Interviewer: The binder covers a patch of strands, loops and a short stretch of helix on a putative restriction endonuclease domain-containing protein from the Terrabacteria group.

The target: MTLQSPDHALAVRAVEEALRRAFTHGYDIRVRMPLAIGDESEPEPDVAVVRGHFRDYRTHPLTAALVVEVADSSLEFDRSTKAARYASAEIPEYWIVNLVDRQVEVFRDTGAPPAGEPAYQTRFVAAVGDTVAPILHPERRIEVISLLP

The starting 74-residue minibinder: GFAYFRRLSDDDLRFLLDVYQRMLREKQAALRRGRHRMSFARRLRLSHDIDYLRYKIAVIRRILREQRAARRAQ

Structure prediction before any mutation:
């Protein structure tokens, strides 16, 4: 129901372009399409990198190499609820492209502490002036500024 | 635990196995590089991460073996 802002749409497109360059052959870059993760929900991440070719998916993907959410007004939800959801599905890497603070928040290392829910155990921030790269292509550095409007 | 892995196809499991093995190698290399300059707390966290990745890898390998055995029995 909520319309996508122009800044949000621009950032989603920038992420898509950057990830197509970083994940060349053997991956499909999905934009706002369902992932069939978890028992009851099919989130539609802004961008997801999945293995294979788009024609392989007659059913929605059950996993992804990387999920990216572009956030302007939803930061706390993206940091808490969505992060927990993706960690529970063992998505190895999750990024929030934070339009408010102009930075990329990187989440990795899913774990299950003794008394807690599955969560990402590693979080770090790459700001304007820094680069970020996916786990699978650490040499494919992406300028944070290039992912922002 | 890892009930979610049992929902995945062989191809998806092999994919995650590859991801976890790359993460493991990177963390092992980081431990070696930073051994004498890394804080005790950071070394413990890195060692924990390595152990947990090894555990995940072992679980995925077990599931793949079970899936193979089930196919051969058909």
């Amino acid at each position: 129901m909520t319309l996508q802002s122009p800044d949000h749409a621009l950032a989603v497109r920038a992420v898509e372009e950057a990830l197509r360059r970083a994940f060349t052959h053997g991956y499909d870059i999905r934009v706002r399409m369902p992932l069939a993760i978890g028992d009851e929900s099919e989130p539609e991440p802004d961008v997801a990198v999945v293995r294979g070719h788009f024609r392989d998916y007659r059913t929605h993907p059950l996993t992804a190499a990387l999920v990216v959410e572009v956030a302007d007004s939803s930061l706390e939800f993206d940091r808490s609820t969505k992060a927990a959801r993706y960690a529970s599905a063992e998505i190895p890497e999750y990024w929030i492209v934070n339009l408010v603070d102009r930075q990329v928040e990187v989440f990795r290392d899913t774990g299950a502490p003794p008394a807690g829910e599955p969560a990402y155990q590693t979080r770090f921030v790459a700001a304007v002036g820094d680069t970020v790269a996916p786990i699978l292509h650490p040499e494919r550095r992406i300028e944070v500024i290039s992912l922002l409007p | 635990g890892f009930a979610y892995f049992r929902r995945l196809s062989d191809d998806d499991l092999r994919f995650l196995l590859d991801v976890y093995q790359r993460m493991l190698r990177e963390k092992q290399a980081a431990l070696r590089r930073g051994r004498h300059r890394m804080s005790f707390a950071r070394r413990l966290r890195l060692s924990h991460d390595i152990d947990y990745l090894r555990y995940k890898i072992a679980v995925i390998r077990r599931i793949l073996r079970e899936q193979r055995a089930a196919r051969r029995a058909q």

How are swaps in the binder judged?

Designer: Each mutant is compared with the current lead. Structures and outcomes alike come from a computer model of the interface, and nothing is measured.

Interviewer: Leu44, in the binder's third helix, has no steady target contact. True or false: Leu44Ala changes predicted binding very little.

Designer: True. Alanine makes no steady contact either, and the starting design stays the lead.

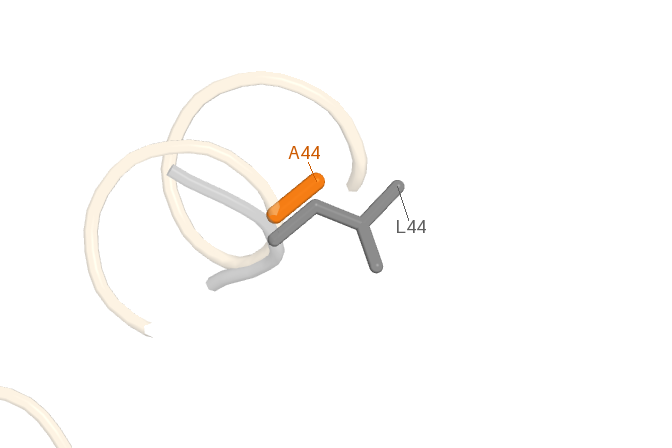
Leu44Ala, with no target residue close enough to draw; close-ups show old side chains gray, new ones orange and target residues blue. In every panel, a dashed line is a polar contact in that particular model; the text goes by what most predictions agree on, which may be fewer bonds.

Interviewer: Leu8, in the loop after the first helix, rests against target Leu62. Would Leu8Asp be a step backward?

Designer: Yes, predicted binding worsens sharply. The model cannot place this mutant reliably, so its contacts are unknown. A charge probably suits that greasy neighbor poorly.

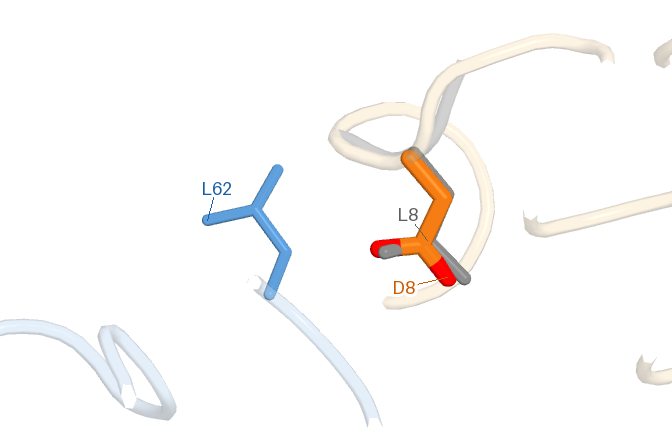
Leu8Asp overlaid on the lead's pose, with target Leu62.

Interviewer: Leu16, in the second helix, touches target Pro92. Is binding preserved, improved or reduced by Leu16Ile?

Designer: Reduced, the model says. Isoleucine meets target Thr63 instead, and binder Phe15 loses target Ala64. Branching nearer the backbone may spoil the fit.

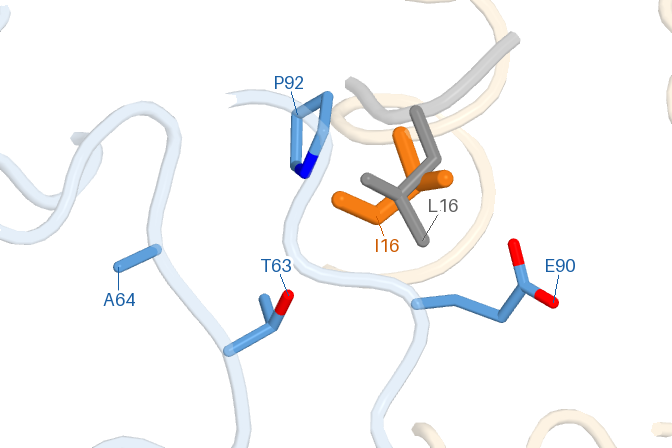
Leu16Ile with target Thr63, Ala64, Glu90 and Pro92.

Interviewer: Asp49, in the third helix, sits near target Asp109. Claim: Asp49Leu binds better than the current lead. Agree?

Designer: Agree, it is predicted to bind better, and it becomes the lead. Leucine packs against target Asp109 and Gln121, and binder His48 gains a hydrogen bond to that glutamine. Trading repulsion between two acids for packing probably outweighs a couple of contacts lost elsewhere.

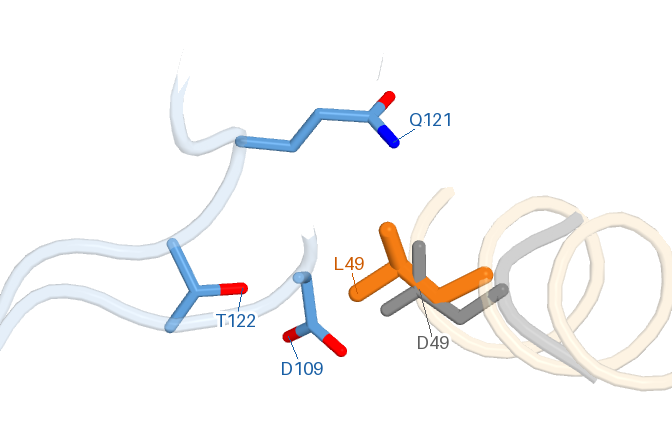
Asp49Leu with target Asp109, Gln121 and Thr122.

Interviewer: Asp11, in the second helix, grazes target Arg51. What's the likely effect of Asp11Arg?

Designer: Likely no real change, so it isn't kept. Arginine forms a salt bridge with target Asp56 and a hydrogen bond with target Tyr57. But it also lies against the positive Arg51, which loses its bridge to binder Asp12. These effects may cancel.

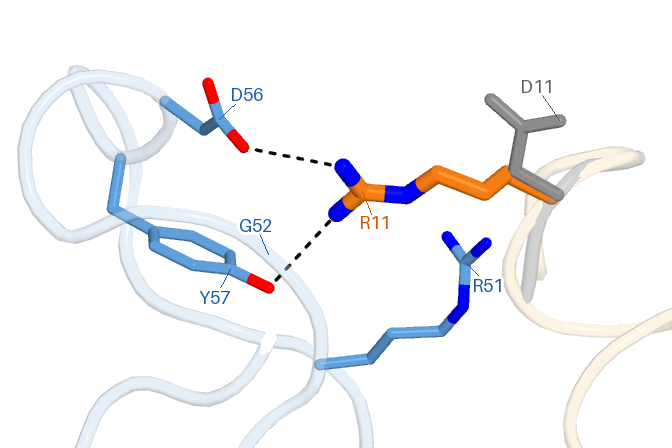
Asp11Arg with target Arg51, Gly52, Asp56 and Tyr57.

Interviewer: Phe5, in the first helix, leans on target Glu90. True or false: Phe5Trp makes little difference.

Designer: True, as modelled. The larger ring leans on the same residue, and the lead stands.

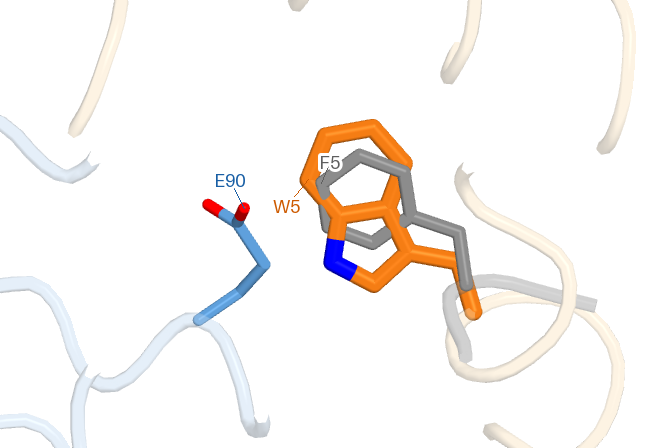
Phe5Trp with target Glu90.

Interviewer: Asp12, in the second helix, forms a salt bridge with target Arg51 and touches target Thr63. Would Asp12Ser set the binder back?

Designer: Yes, predicted binding worsens. Serine only brushes target Leu62 and Thr63, and the missing charge pair is the likely cost.

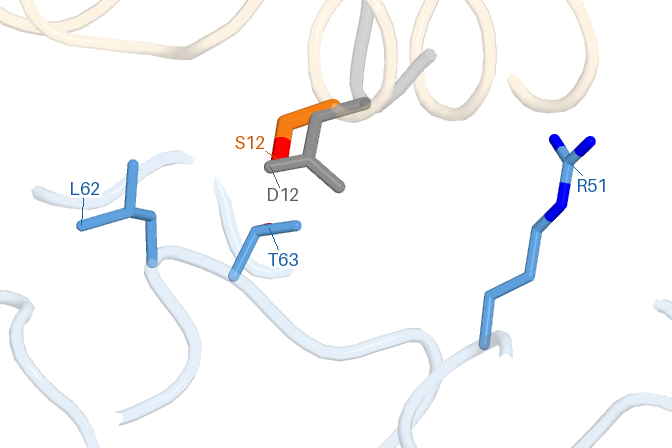
Asp12Ser with target Arg51, Leu62 and Thr63.

Interviewer: Phe15, in the same helix, nestles among target Tyr27, Arg51, Ala65 and Leu136. Does Phe15Tyr preserve, improve or reduce binding?

Designer: It reduces it, in the prediction. Tyrosine keeps the same neighbors, so the contacts don't explain the drop. Perhaps its hydroxyl is awkward to bury.

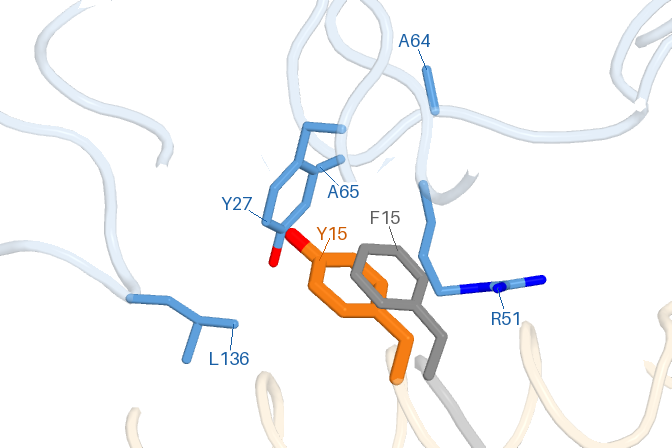
Phe15Tyr with target Tyr27, Arg51, Ala64, Ala65 and Leu136.

Interviewer: Back to Leu8, against target Leu62. Claim: Leu8Phe is a better binder than the lead. Agree?

Designer: Disagree; it's computed to be about equal, so leucine stays. The ring keeps Leu62 and adds target Thr63. Given the aspartate result, hydrophobic character seems to matter more here than exact shape.

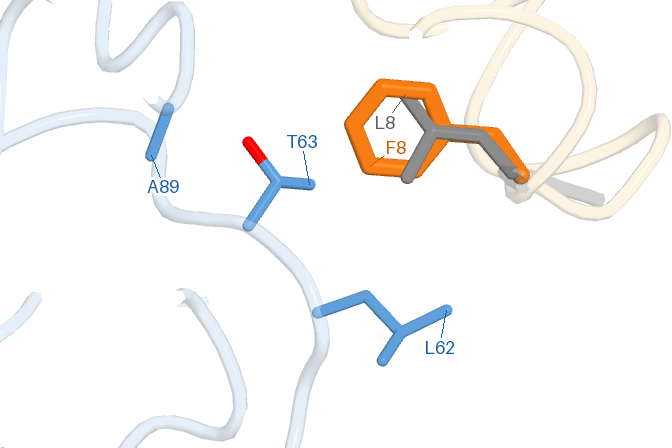
Leu8Phe with target Leu62, Thr63 and Ala89.

Interviewer: What's the likely effect of Asp12Lys, at the position that pairs with target Arg51?

Designer: Likely a large loss in binding. Lysine touches target Thr63 and hydrogen-bonds to target Tyr57, but the bridge is gone. Serine only removes the negative charge; reversing it near an arginine plausibly costs more.

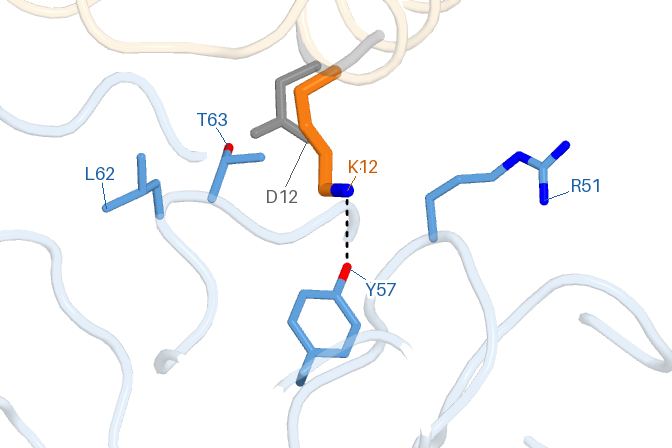
Asp12Lys with target Arg51, Tyr57, Leu62 and Thr63.

Interviewer: Lys27, in the second helix, forms a salt bridge with target Asp109. True or false: Lys27Glu hardly affects binding.

Designer: False; predicted binding deteriorates badly. Glutamate puts a negative charge beside Asp109, presumably turning attraction into repulsion. Binder His48 also loses its bond to target Gln121.

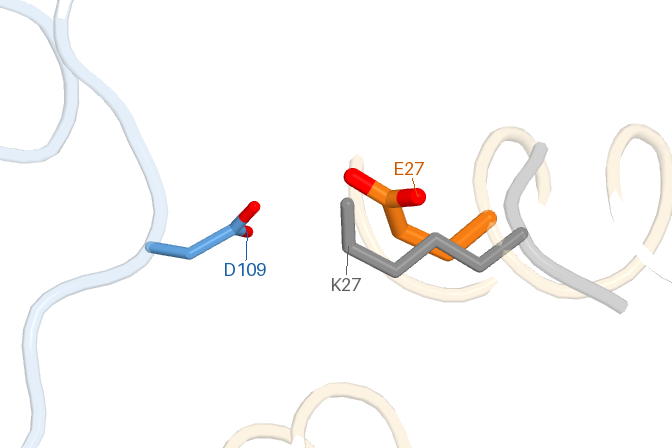
Lys27Glu with target Asp109.

Interviewer: Arg22, also in the second helix, lies against target Leu136. Would Arg22Met be a step backward?

Designer: No, the prediction is more like standing still, and arginine stays. Methionine touches target Ile135 and Leu136, so a long side chain seems to serve without a charge.

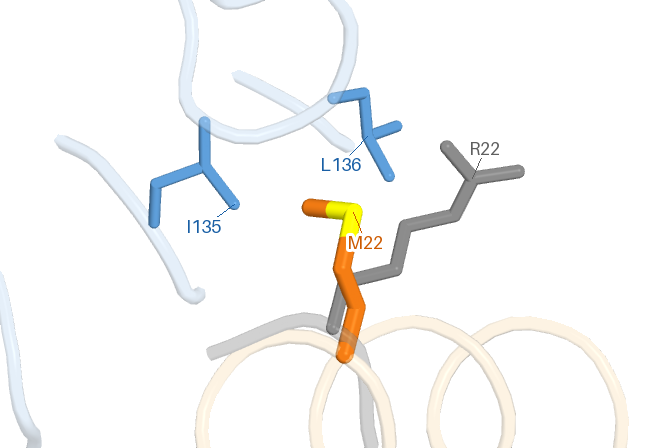
Arg22Met with target Ile135 and Leu136.

Interviewer: Asp11 just skims target Arg51. Is binding preserved, improved or reduced with Asp11Pro?

Designer: Preserved, by the model, and the lead is unchanged. Proline skims Arg51 too. It often disrupts helices, but is probably tolerated this near the start of one.

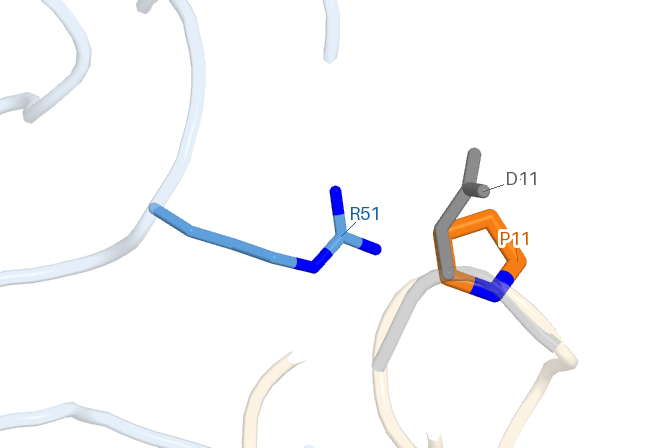
Asp11Pro with target Arg51.

Interviewer: Lys56, in the third helix, forms a salt bridge with target Glu90 and hydrogen-bonds to target Thr110's side chain and backbone. Claim: Lys56His beats the lead. Agree?

Designer: Disagree; it's predicted to bind far worse, with no trustworthy placement to inspect. Histidine is shorter and mostly neutral, so it probably cannot sustain that network.

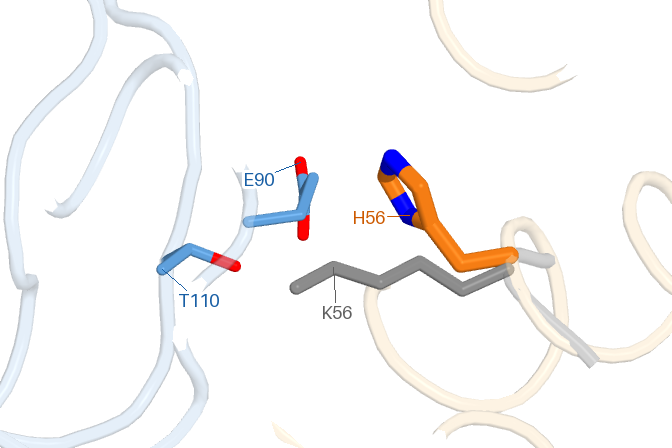
Lys56His overlaid on the lead's pose, with target Glu90 and Thr110.

Interviewer: Arg45, in that same helix, hydrogen-bonds to the backbone of target Gln121. What should we expect from Arg45Gln?

Designer: Likely no real change, so the lead holds. Glutamine scarcely reaches Gln121, suggesting that bond contributes little.

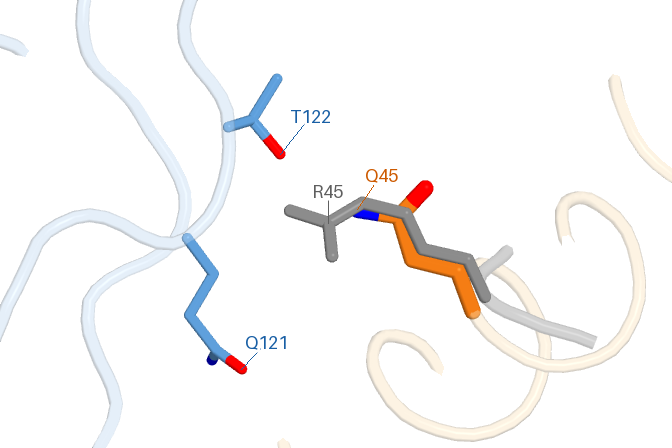
Arg45Gln with target Gln121 and Thr122.

Interviewer: True or false: Asp11Gly, removing the side chain that grazes target Arg51, changes predicted binding very little.

Designer: True, and it isn't adopted. Glycine's backbone hydrogen-bonds to Arg51. With arginine and proline also neutral in effect, this position appears permissive.

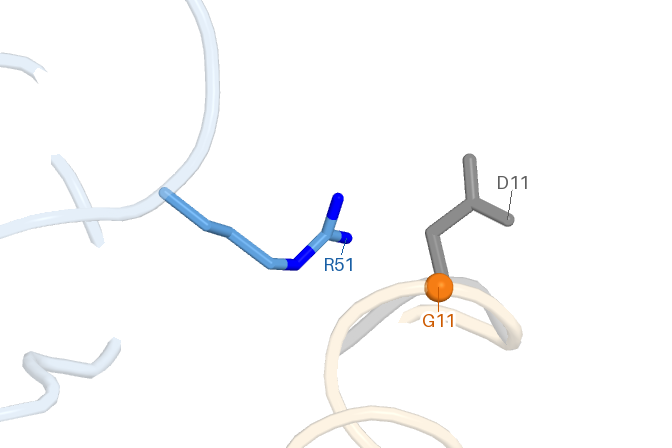
Asp11Gly with target Arg51.

Interviewer: Would Lys27Tyr, replacing the lysine that bridges to target Asp109, be a step backward?

Designer: No, a predicted step forward, and it becomes the lead. Tyrosine both hydrogen-bonds to Asp109 and packs against it. Binder Gly1 and Tyr20 gain contacts, while binder Phe15 and Met23 each lose one. Recalling glutamate, I infer that Asp109 suits a hydrogen-bond donor, which needn't be positive.

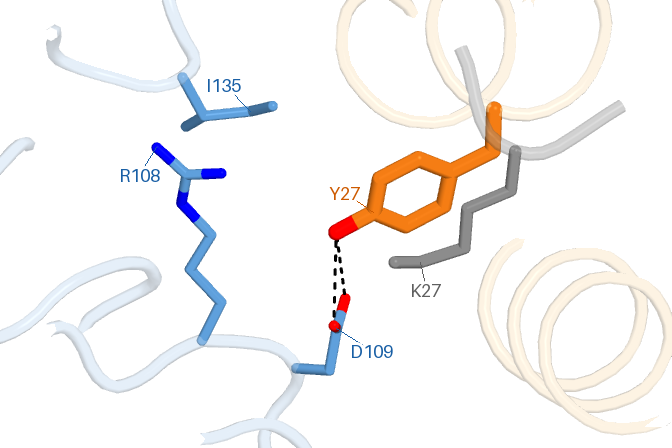
Lys27Tyr with target Arg108, Asp109 and Ile135.

Interviewer: Binder Phe15 now touches target Tyr27, Arg51, Thr63 and Ala65. Does Phe15Gly preserve, improve or reduce binding?

Designer: It greatly reduces predicted binding. Glycine makes only a glancing contact with Arg51, and binder Asp12 loses its salt bridge. Removing the ring probably leaves a hollow and may loosen the helix.

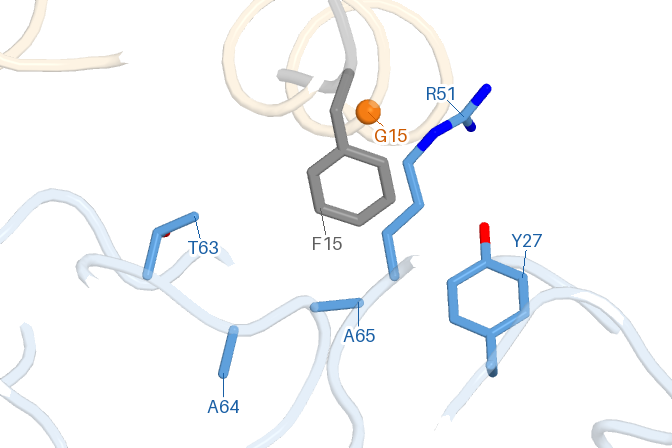
Phe15Gly with target Tyr27, Arg51, Thr63, Ala64 and Ala65.

Interviewer: Which design comes out on top?

Designer: Asp49Leu/Lys27Tyr, predicted to bind far better than the start, with a confidently modelled interface.

Its sequence: GFAYFRRLSDDDLRFLLDVYQRMLREYQAALRRGRHRMSFARRLRLSHLIDYLRYKIAVIRRILREQRAARRAQ

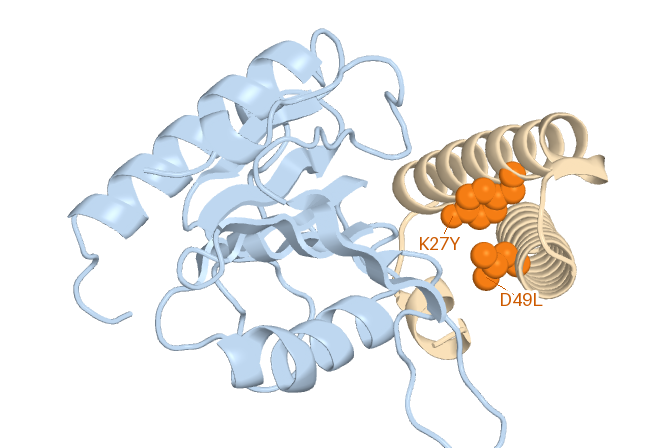
The final complex, target pale blue and binder pale orange, with the side chains at Leu49 and Tyr27 of the binder as orange spheres.

Interviewer: So what does this target want from a binder?

Designer: The predictions favor an acid at binder position 12 for target Arg51, and lysine at 56 for target Glu90 and Thr110. They favor a hydrophobic residue at 8, phenylalanine at 15 and leucine at 16, where even close relatives of the last two fall short. Around target Asp109, they prefer leucine at binder position 49 and tyrosine at 27. Positions 5, 11, 22, 44 and 45 tolerate the swaps tried.

They argue against acids facing Asp109 or Leu62 on the target, against removing or reversing the charge at binder position 12, and against stripping the ring from 15.